# Building a nanobody against a *Pseudomonas* DUF416 family protein

Target, a DUF416 family protein from *Pseudomonas*: MQALERIELYVALKSLDRLAGLQGPRALAVPRFCRDFIDQAWTCLAGGPAPDCEGLEAAIDAVVVDEQDATSAQVISNLYLYAFSDLLLYFEQGEGQSLECVQASIIDLHDYLAAQAFLERAGISDGVVLSPSQEQQIAADPVYARERQLLETDRLHAQQLGNWQVVITMR

Starting nanobody, numbered straight along the chain like the target: EVQLVESGGGLVQAGESLRLSCAASGSSGRFIAMGWYRQPPGKQREGVAAIRGGILISYAESVKGRFAISKANAKNTVYLQMNSLRPEDTAVYYCKVRQAFDDYWGQGTQVTVSS

A model of the two together, with the target as the first chain:
Amino acid sequence: MQALERIELYVALKSLDRLAGLQGPRALAVPRFCRDFIDQAWTCLAGGPAPDCEGLEAAIDAVVVDEQDATSAQVISNLYLYAFSDLLLYFEQGEGQSLECVQASIIDLHDYLAAQAFLERAGISDGVVLSPSQEQQIAADPVYARERQLLETDRLHAQQLGNWQVVITMR
Amino acid sequence: EVQLVESGGGLVQAGESLRLSCAASGSSGRFIAMGWYRQPPGKQREGVAAIRGGILISYAESVKGRFAISKANAKNTVYLQMNSLRPEDTAVYYCKVRQAFDDYWGQGTQVTVSS
Repeated sequence: MQALERIELYVALKSLDRLAGLQGPRALAVPRFCRDFIDQAWTCLAGGPAPDCEGLEAAIDAVVVDEQDATSAQVISNLYLYAFSDLLLYFEQGEGQSLECVQASIIDLHDYLAAQAFLERAGISDGVVLSPSQEQQIAADPVYARERQLLETDRLHAQQLGNWQVVITMR
Repeated sequence: EVQLVESGGGLVQAGESLRLSCAASGSSGRFIAMGWYRQPPGKQREGVAAIRGGILISYAESVKGRFAISKANAKNTVYLQMNSLRPEDTAVYYCKVRQAFDDYWGQGTQVTVSS
């Protein structure tokens, strides 16, 4: 595993752990097979064996719903599973570009959650194109803004690691 | 690198319809937040329609009931169906997508509606 790939995997796994830990109205029902695979991915990053990928693509396909037919909760579930699917693809094929897709999917999920929170607070149920000021308020959502800060913090920490075996304690 | 290609603009008479397309390429990722903006002659760019997650759909009040935004996930393509066009809809129409904190804009397509 190249040094850049380790950094990107660390940042992705930290982001996935934070997403799974969201509480209240943003809490997610993370499937057990996702949690187990992420645990194995942390072990692999620390120098342990590669995760077991068997059967997981089929498990994802069984849960993902077509967006045209989805509820808001199902859209949120799909966005999480898209991030997970890209993580799975990274381990199945060993291509670093999939880790960028993981990051993008997590950020876009936070954007979606922040937009929903804003619309609820503003009493907007439907049908208004948001102004630049309103889009800026979505970008300033406390959970969303903190994720942006933590992504930078995580990258800086990973760049300073000389020994990847210790990442389990930093999890 | 994300690249956006708009198509479907042109010159039409008031009351006619056009369908704009915006195809996103250069990324293997998915685009969750997509939208259409327009810049009328001598005016600032304004939002026309937006879609988030396939189900959070919004429109400018001036186009509500006449325009429809939709998304084809398999093609990373967003559409704007524009019905009952009016001369005040004359503008350069821009597609925008958001991915990972970044906004990407198309080059724009001209729509001209004559009375």

Everything said below about structure and binding was computed by modelling; none of it was measured at the bench.

## 1. I32G/R98K/Q99R

This candidate combined I32G in CDR1 with R98K and Q99R in CDR3, and it is expected to enhance affinity over the starting design. Ile32 had packed against the target's Leu79 and Asp108, while Gly32 only grazed Asp108. Arg98 gave up salt bridges with target Asp111 and Glu135, and Lys98 made just light contact with Asp108 and Asp111. Gln99 had rested on Ala104; Arg99 kept that contact and added a salt bridge with Asp108 and an H-bond to Ser105. The new positive charge beside Asp108 may be what helped, though the three swaps were not separated. All three went into the working design.

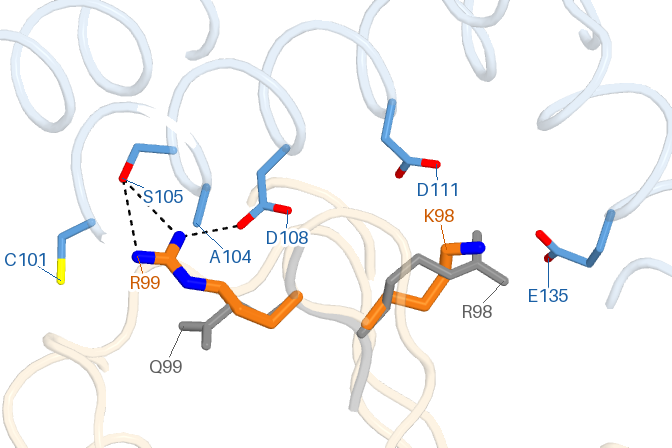
The R98K and Q99R swaps, with the old side chains in gray, the new ones in orange and target residues in blue, including Ala104, Ser105, Asp108 and Asp111. Only one of the repeated predictions is pictured each time, with dashes for its possible hydrogen bonds; a bond that most other predictions lack is treated as absent in the text.

## 2. F31P/Y59F/R99K

Here F31P (CDR1), Y59F (CDR2) and R99K (CDR3) went in together, and the candidate underperformed the working design by a wide margin in silico. Pro31 grazed target Asp108 much as Phe31 had. Phe59 formed a backbone-to-backbone H-bond with Val129. Lys99 held the salt bridge with Asp108 and the packing on Ala104 but lost Arg99's H-bond to Ser105, and nearby Ser58 no longer packed on Val129. Lysine has fewer H-bonding groups than arginine, which may account for part of the drop. The working design stayed as it was.

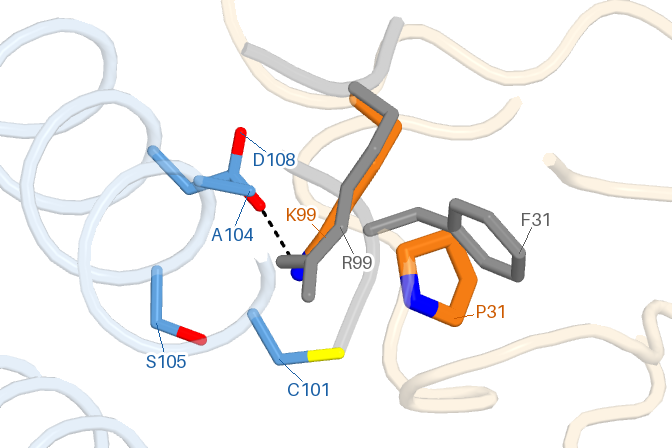
The F31P and R99K swaps beside target residues Ala104, Ser105 and Asp108.

## 3. G32K/F101V

G32K placed a long charged chain in CDR1, and F101V trimmed an aromatic one in CDR3. A large loss of affinity is expected. In the working design, Gly32 merely brushed target Asp108, whereas Phe101 packed on Ile107, Tyr144, Arg148 and Leu151. The model gave no trustworthy placement for the new pair, so their contacts can't be read. Valine is much smaller than phenylalanine and probably can't cover the same four residues, but Lys32 may share the blame. Neither swap was kept.

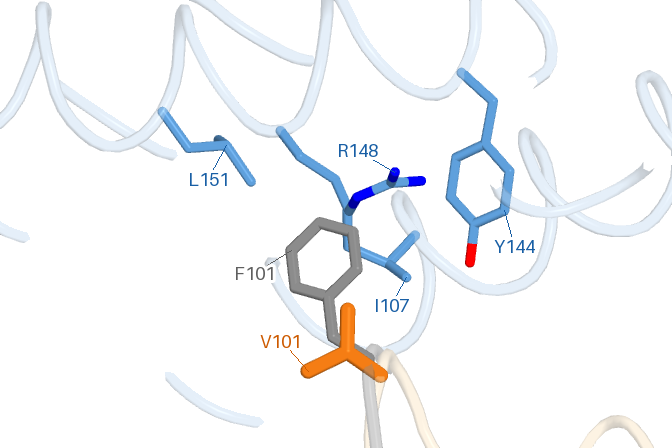
The F101V swap, with target residues Ile107, Tyr144, Arg148 and Leu151.

## 4. R52N/G53W/R99Q

With R52N and G53W in CDR2 and R99Q in CDR3, this candidate fell far behind the working design in silico. Arg52 had held salt bridges with the target's Asp111 and Glu135 and packed on Ala115. Gly53 lightly touched Glu67, Val75 and Tyr112, and Arg99 paired with Asp108. No reliable pose came back for the triple change. Two of the swaps replaced a positive charge with a neutral side chain facing acidic target residues, a plausible cause of the loss. The working design was unchanged.

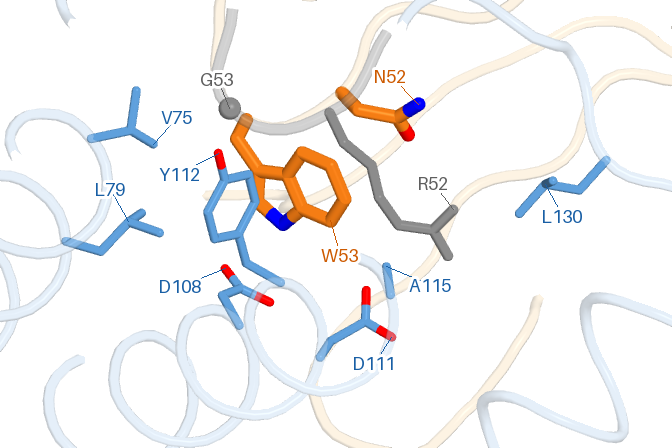
The R52N and G53W swaps, with target residues including Val75, Asp111, Tyr112 and Ala115.

## 5. G54Y/K98S

G54Y added an aromatic ring to CDR2 and K98S shortened a CDR3 side chain; together they are expected to reduce affinity greatly. Tyr54 did pack on target Glu67, which Gly54 had only grazed. Ser98, however, made no steady contact where Lys98 had lightly touched Asp108 and Asp111, and neighboring Arg99 lost both its salt bridge with Asp108 and its H-bond to Ser105. Serine carries no charge to offer those aspartates, which may matter more than the packing gained. The earlier residues stayed.

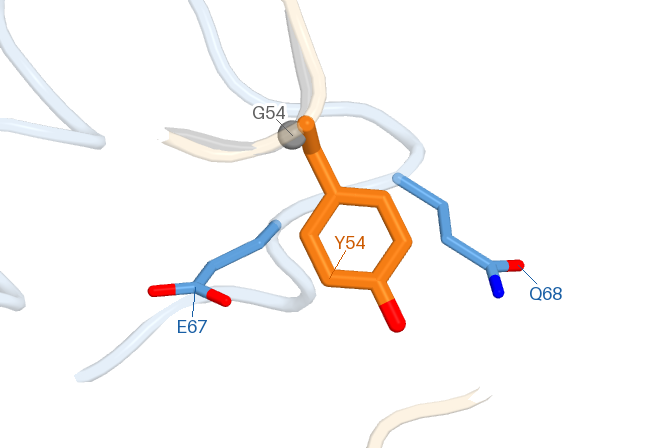
The G54Y swap, with target residues Glu67 and Gln68.

## 6. R30K/G53M/G54Y

This time R30K in CDR1 joined G53M and G54Y in CDR2, and the candidate underperformed the working design in silico. Arg30 had packed on target Tyr82 and formed a salt bridge with Asp86; Lys30 only skimmed Tyr82 and Asp108. Met53 gained packing on Leu79, Asp108 and Tyr112, while Tyr54 touched Glu67 as lightly as glycine had. Ile55 also lost its contact with Ser72. Lysine keeps the charge but lacks arginine's broad, flat end group, so it may be a poorer partner for Tyr82. None of the three was adopted.

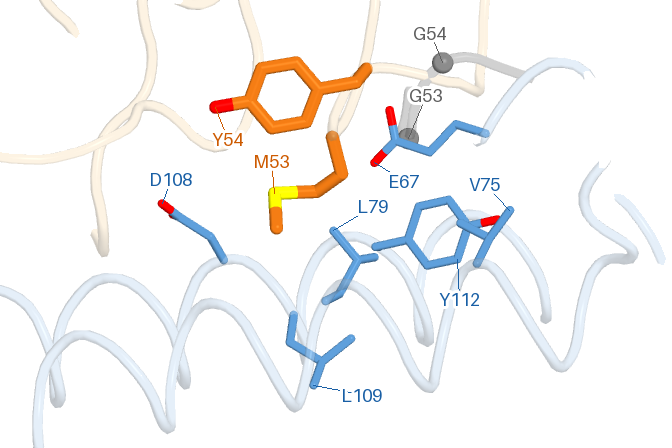
The G53M and G54Y swaps, with target residues including Glu67, Leu79, Asp108 and Tyr112.

## 7. G53K/R99W

G53K put a positive charge in CDR2 as R99W removed one from CDR3, and affinity is expected to fall. Lys53 packed on target Leu79 and formed a salt bridge with Asp108, the residue Arg99 had been pairing with. Trp99 packed on Glu100 and Ala104 but made no polar contact. Next to it, Ala100 lost its packing on Ala104 and Ile107. Tryptophan's bulk may have crowded Ala100 away from the target. The working design carried on without either swap.

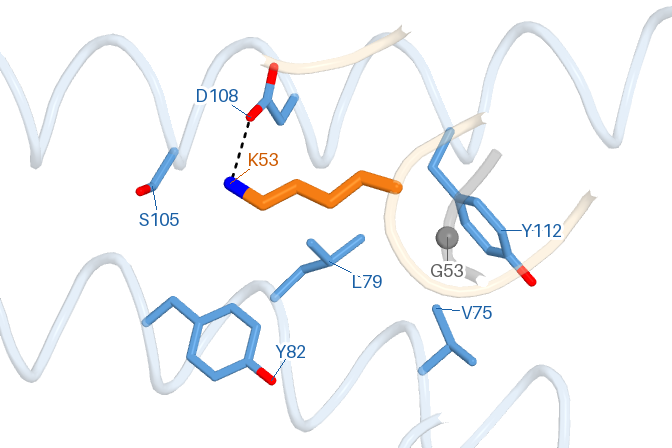
The G53K swap, with target residues including Leu79, Asp108 and Tyr112.

## 8. F31W/I57L/A100P

F31W (CDR1), I57L (CDR2) and A100P (CDR3) made up this candidate, which did far worse than the working design in silico. Phe31 and Ile57 had only grazed the target, at Asp108 and Gly127. Ala100 did more, packing on Ala104 and Ile107 while its backbone H-bonded to Asp108. The altered complex had no dependable pose to inspect. Proline restricts the shape of the backbone, a likely problem at a residue whose backbone contacts the target, though the other swaps can't be cleared. All three were dropped.

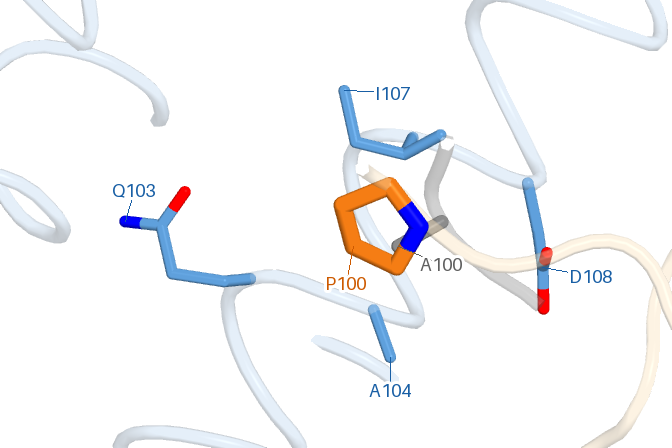
The A100P swap, with target residues Gln103, Ala104, Ile107 and Asp108.

## 9. R30E/K98T

R30E reversed a charge in CDR1, and K98T removed one from CDR3. The pair is expected to reduce affinity by a large amount. Glu30 still packed on target Tyr82, but the salt bridge with Asp86 was gone and the new acid sat close to Glu67, another acid. Thr98 brushed only Asp108, where Lys98 had also touched Asp111. Repulsion between like charges at Glu67 probably contributed, alongside the missing lysine. The working design kept Arg30 and Lys98.

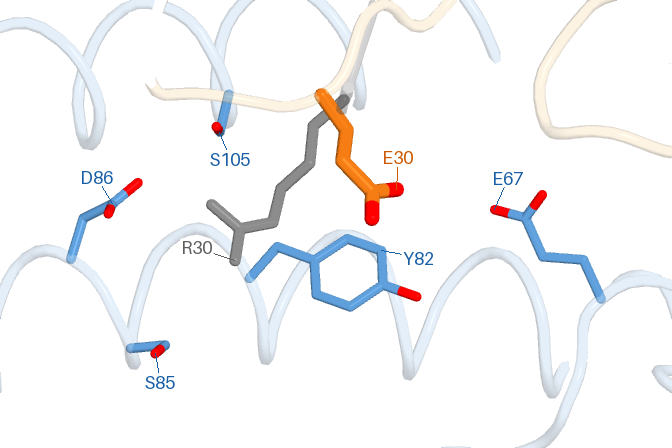
The R30E swap, with target residues including Glu67, Tyr82 and Asp86.

## 10. F31N/L56I

F31N in CDR1 and L56I in CDR2 left predicted affinity about level with the working design. Asn31 was far busier than Phe31: its side chain H-bonded to the target backbone at Leu79 and Ser105, and it packed on both as well as Asp108. Ile56 kept Leu56's contact with Tyr112 and added Gln116 and Leu119. Against that, Ile55 lost Ser72, Ser58 lost Val129 and Phe101 lost Leu151. The gains and losses may simply have cancelled. With no improvement to carry forward, the working design retained Phe31 and Leu56.

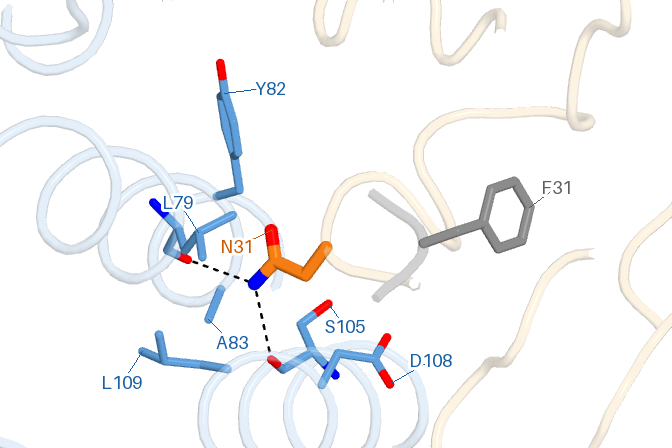
The F31N swap, with target residues including Leu79, Ser105 and Asp108.

## 11. G54N/I57T/Y59F

All three swaps, G54N, I57T and Y59F, fell in CDR2, and the candidate underperformed the working design in silico. On paper the contacts improved. Asn54's side chain H-bonded to the target backbone at Glu67 and packed on Glu67 and Gln68, and Thr57 formed a backbone-to-backbone H-bond with Gly127. Phe59 touched Gly127, Val128 and Val129 as lightly as Tyr59 had. Nothing in these contacts explains the loss, and the three swaps can't be told apart. They were left out.

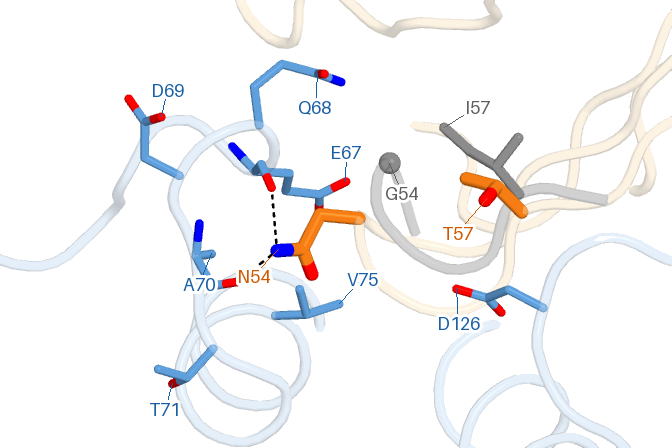
The G54N and I57T swaps, with target residues including Glu67, Gln68 and Asp126.

## 12. A50P/R99K

A50P in CDR2 and R99K in CDR3 are together expected to reduce affinity. The binder settled on the target in a different pose. Ala50 had grazed target Val129, but Pro50 had no steady contact. Lys99 exchanged Arg99's partners, Ala104, Ser105 and Asp108, for a salt bridge with Asp86 and packing on Cys101. Proline's rigidity may have altered the CDR2 loop, but the contacts can't show which swap moved the binder. The working design remained in place.

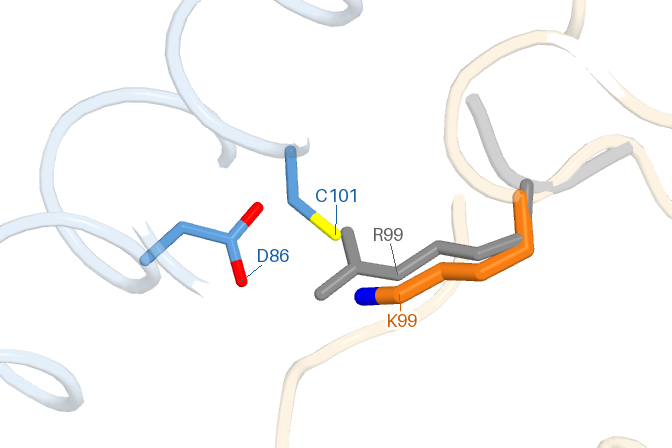
The R99K swap, with the old binder laid onto the new pose, beside target residues Asp86 and Cys101.

## 13. A33I/L56M

Pairing A33I in CDR1 with L56M in CDR2 outperformed the working design in silico. Ile33 grazed target Asp111 just as Ala33 had. Met56 kept the packing on Tyr112 and reached Leu119 too, while Ile55 lost Ser72 and Arg99 lost its H-bond to Ser105. Extra nonpolar contact at Leu119 could have helped, but Ile56 made that contact in candidate 10 without a gain, so Ile33 may matter as well. Both swaps joined the working design.

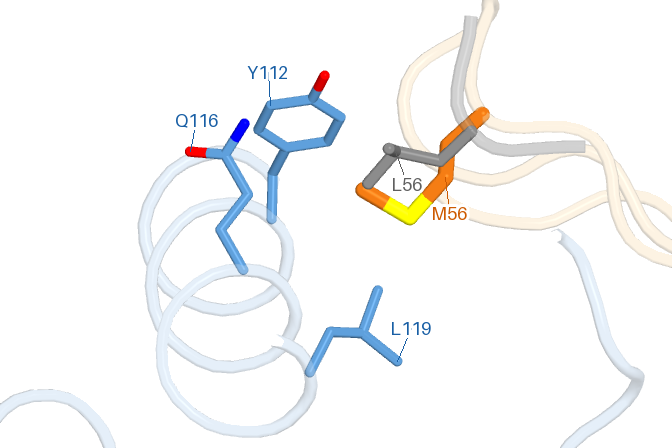
The L56M swap, with target residues Tyr112, Gln116 and Leu119.

## 14. Y59R/F101Y

Y59R in CDR2 and F101Y in CDR3 produced a candidate that trailed the working design by a wide margin in silico. Tyr59 had shared backbone-to-backbone H-bonds with target Gly127 and Val129; Arg59 only skimmed Val129. Tyr101 kept Ile107, Tyr144 and Arg148 but lost Leu151. Lys98 also lost an H-bond to Tyr144, and Met56 its packing on Tyr112. Tyrosine's added hydroxyl may suit the greasy surroundings of Leu151 poorly, though Arg59 could be equally responsible. Tyr59 and Phe101 stayed.

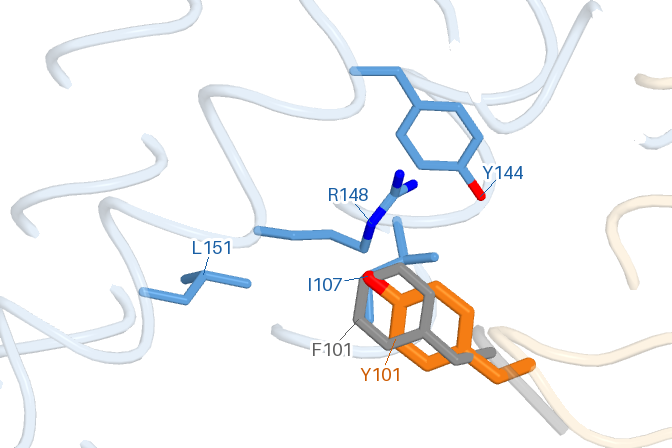
The F101Y swap, with target residues Ile107, Tyr144, Arg148 and Leu151.

## 15. I55V/M56L

I55V and M56L, neighbors in CDR2, are expected to enhance affinity. Val55 held Ile55's packing on target Glu67 and Val75 and added Tyr112. Leu56, the residue the starting design had here, kept Tyr112 but traded Leu119 for Asp126. Arg30 lost its salt bridge with Asp86. The smaller valine may let this stretch sit better against Tyr112, although the two swaps were never tested apart. Both were carried forward.

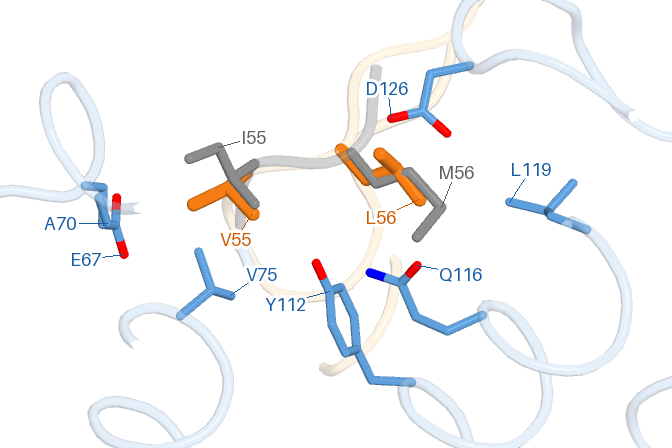
The I55V and M56L swaps, with target residues including Glu67, Val75, Tyr112 and Asp126.

## 16. R99Q/F101L

In CDR3, R99Q and F101L were changed together, and a large drop in affinity is expected. By this point Arg99 was packing on target Ala104; Gln99 merely grazed Ala104 and Asp108. Leu101 held on to Ile107 and Arg148 but lost Tyr144 and Leu151, and the H-bond from Lys98 to Tyr144 vanished. Leucine is smaller than phenylalanine and has no aromatic ring, which probably explains the thinner packing. The working design kept both original residues.

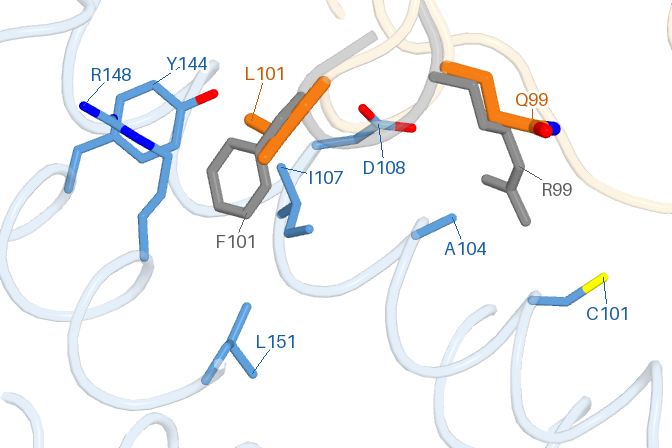
The R99Q and F101L swaps, with target residues including Ala104, Ile107, Tyr144 and Leu151.

## 17. R52L/L56M/F101Y

R52L and L56M in CDR2 came with F101Y in CDR3, and the candidate did far worse than the working design in silico. Arg52 had been bridging to target Asp111 and Glu135 and packing on Ala115. Leu56 packed on Tyr112 and Asp126, and Phe101 on Ile107, Tyr144, Arg148 and Leu151. The new complex could not be modelled with any confidence. Leucine can't form Arg52's salt bridges, a likely contributor, but Tyr101 may have added to the loss. No swap was taken up.

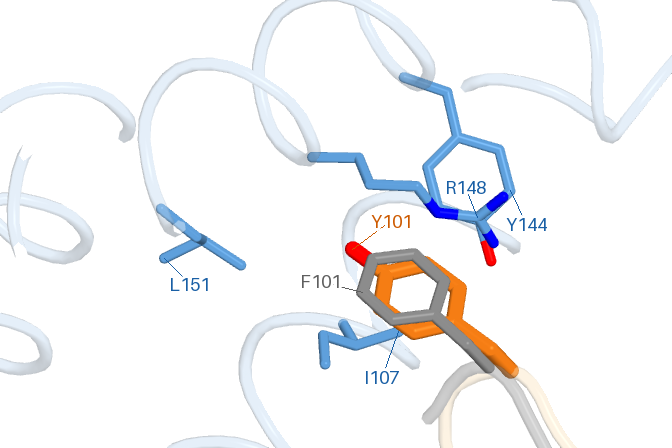
The F101Y swap, with target residues Ile107, Tyr144, Arg148 and Leu151.

## The overall best

The best design was the one from candidate 15. It differs from the start by I32G, A33I, I55V, R98K and Q99R, and its predicted affinity is far better.

Final nanobody: EVQLVESGGGLVQAGESLRLSCAASGSSGRFGIMGWYRQPPGKQREGVAAIRGGVLISYAESVKGRFAISKANAKNTVYLQMNSLRPEDTAVYYCKVKRAFDDYWGQGTQVTVSS

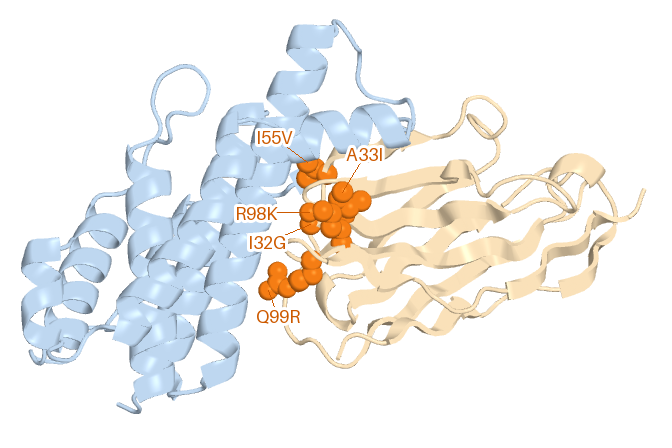
The whole final complex, with the target in pale blue, the binder in pale orange and the side chains that differ from the start as orange spheres.

## What this target wants from a binder

The predictions favor positive charge facing the target's acidic residues. Arg52, bridging Asp111 and Glu135, looks central: both neutral replacements did far worse, though always with other swaps. At 98, lysine was accepted, while serine and threonine came with large losses. Arginine is the best choice seen at 99, even though its salt bridge with Asp108 is absent from the final model. Arg30 is worth keeping too, since glutamate and even lysine appeared only in losing candidates.

Position 101 calls for phenylalanine, packed among Ile107, Tyr144, Arg148 and Leu151. Valine, leucine and tyrosine all accompanied large losses, so neither size nor an aromatic ring alone seems enough.

CDR2 needs modest nonpolar side chains at 55 and 56 against Tyr112. Valine served well at 55, and 56 tolerated leucine, methionine and isoleucine. Tyr59 and Ala100 contribute backbone H-bonds, so their loops should keep their shape.

Some things are best avoided: proline at 31, 50 or 100, acids near Glu67, and larger residues in place of Gly53 or Gly54, which never produced a gain even when they added contacts. Most of these swaps were tested in company, so each is a strong hint rather than an isolated effect.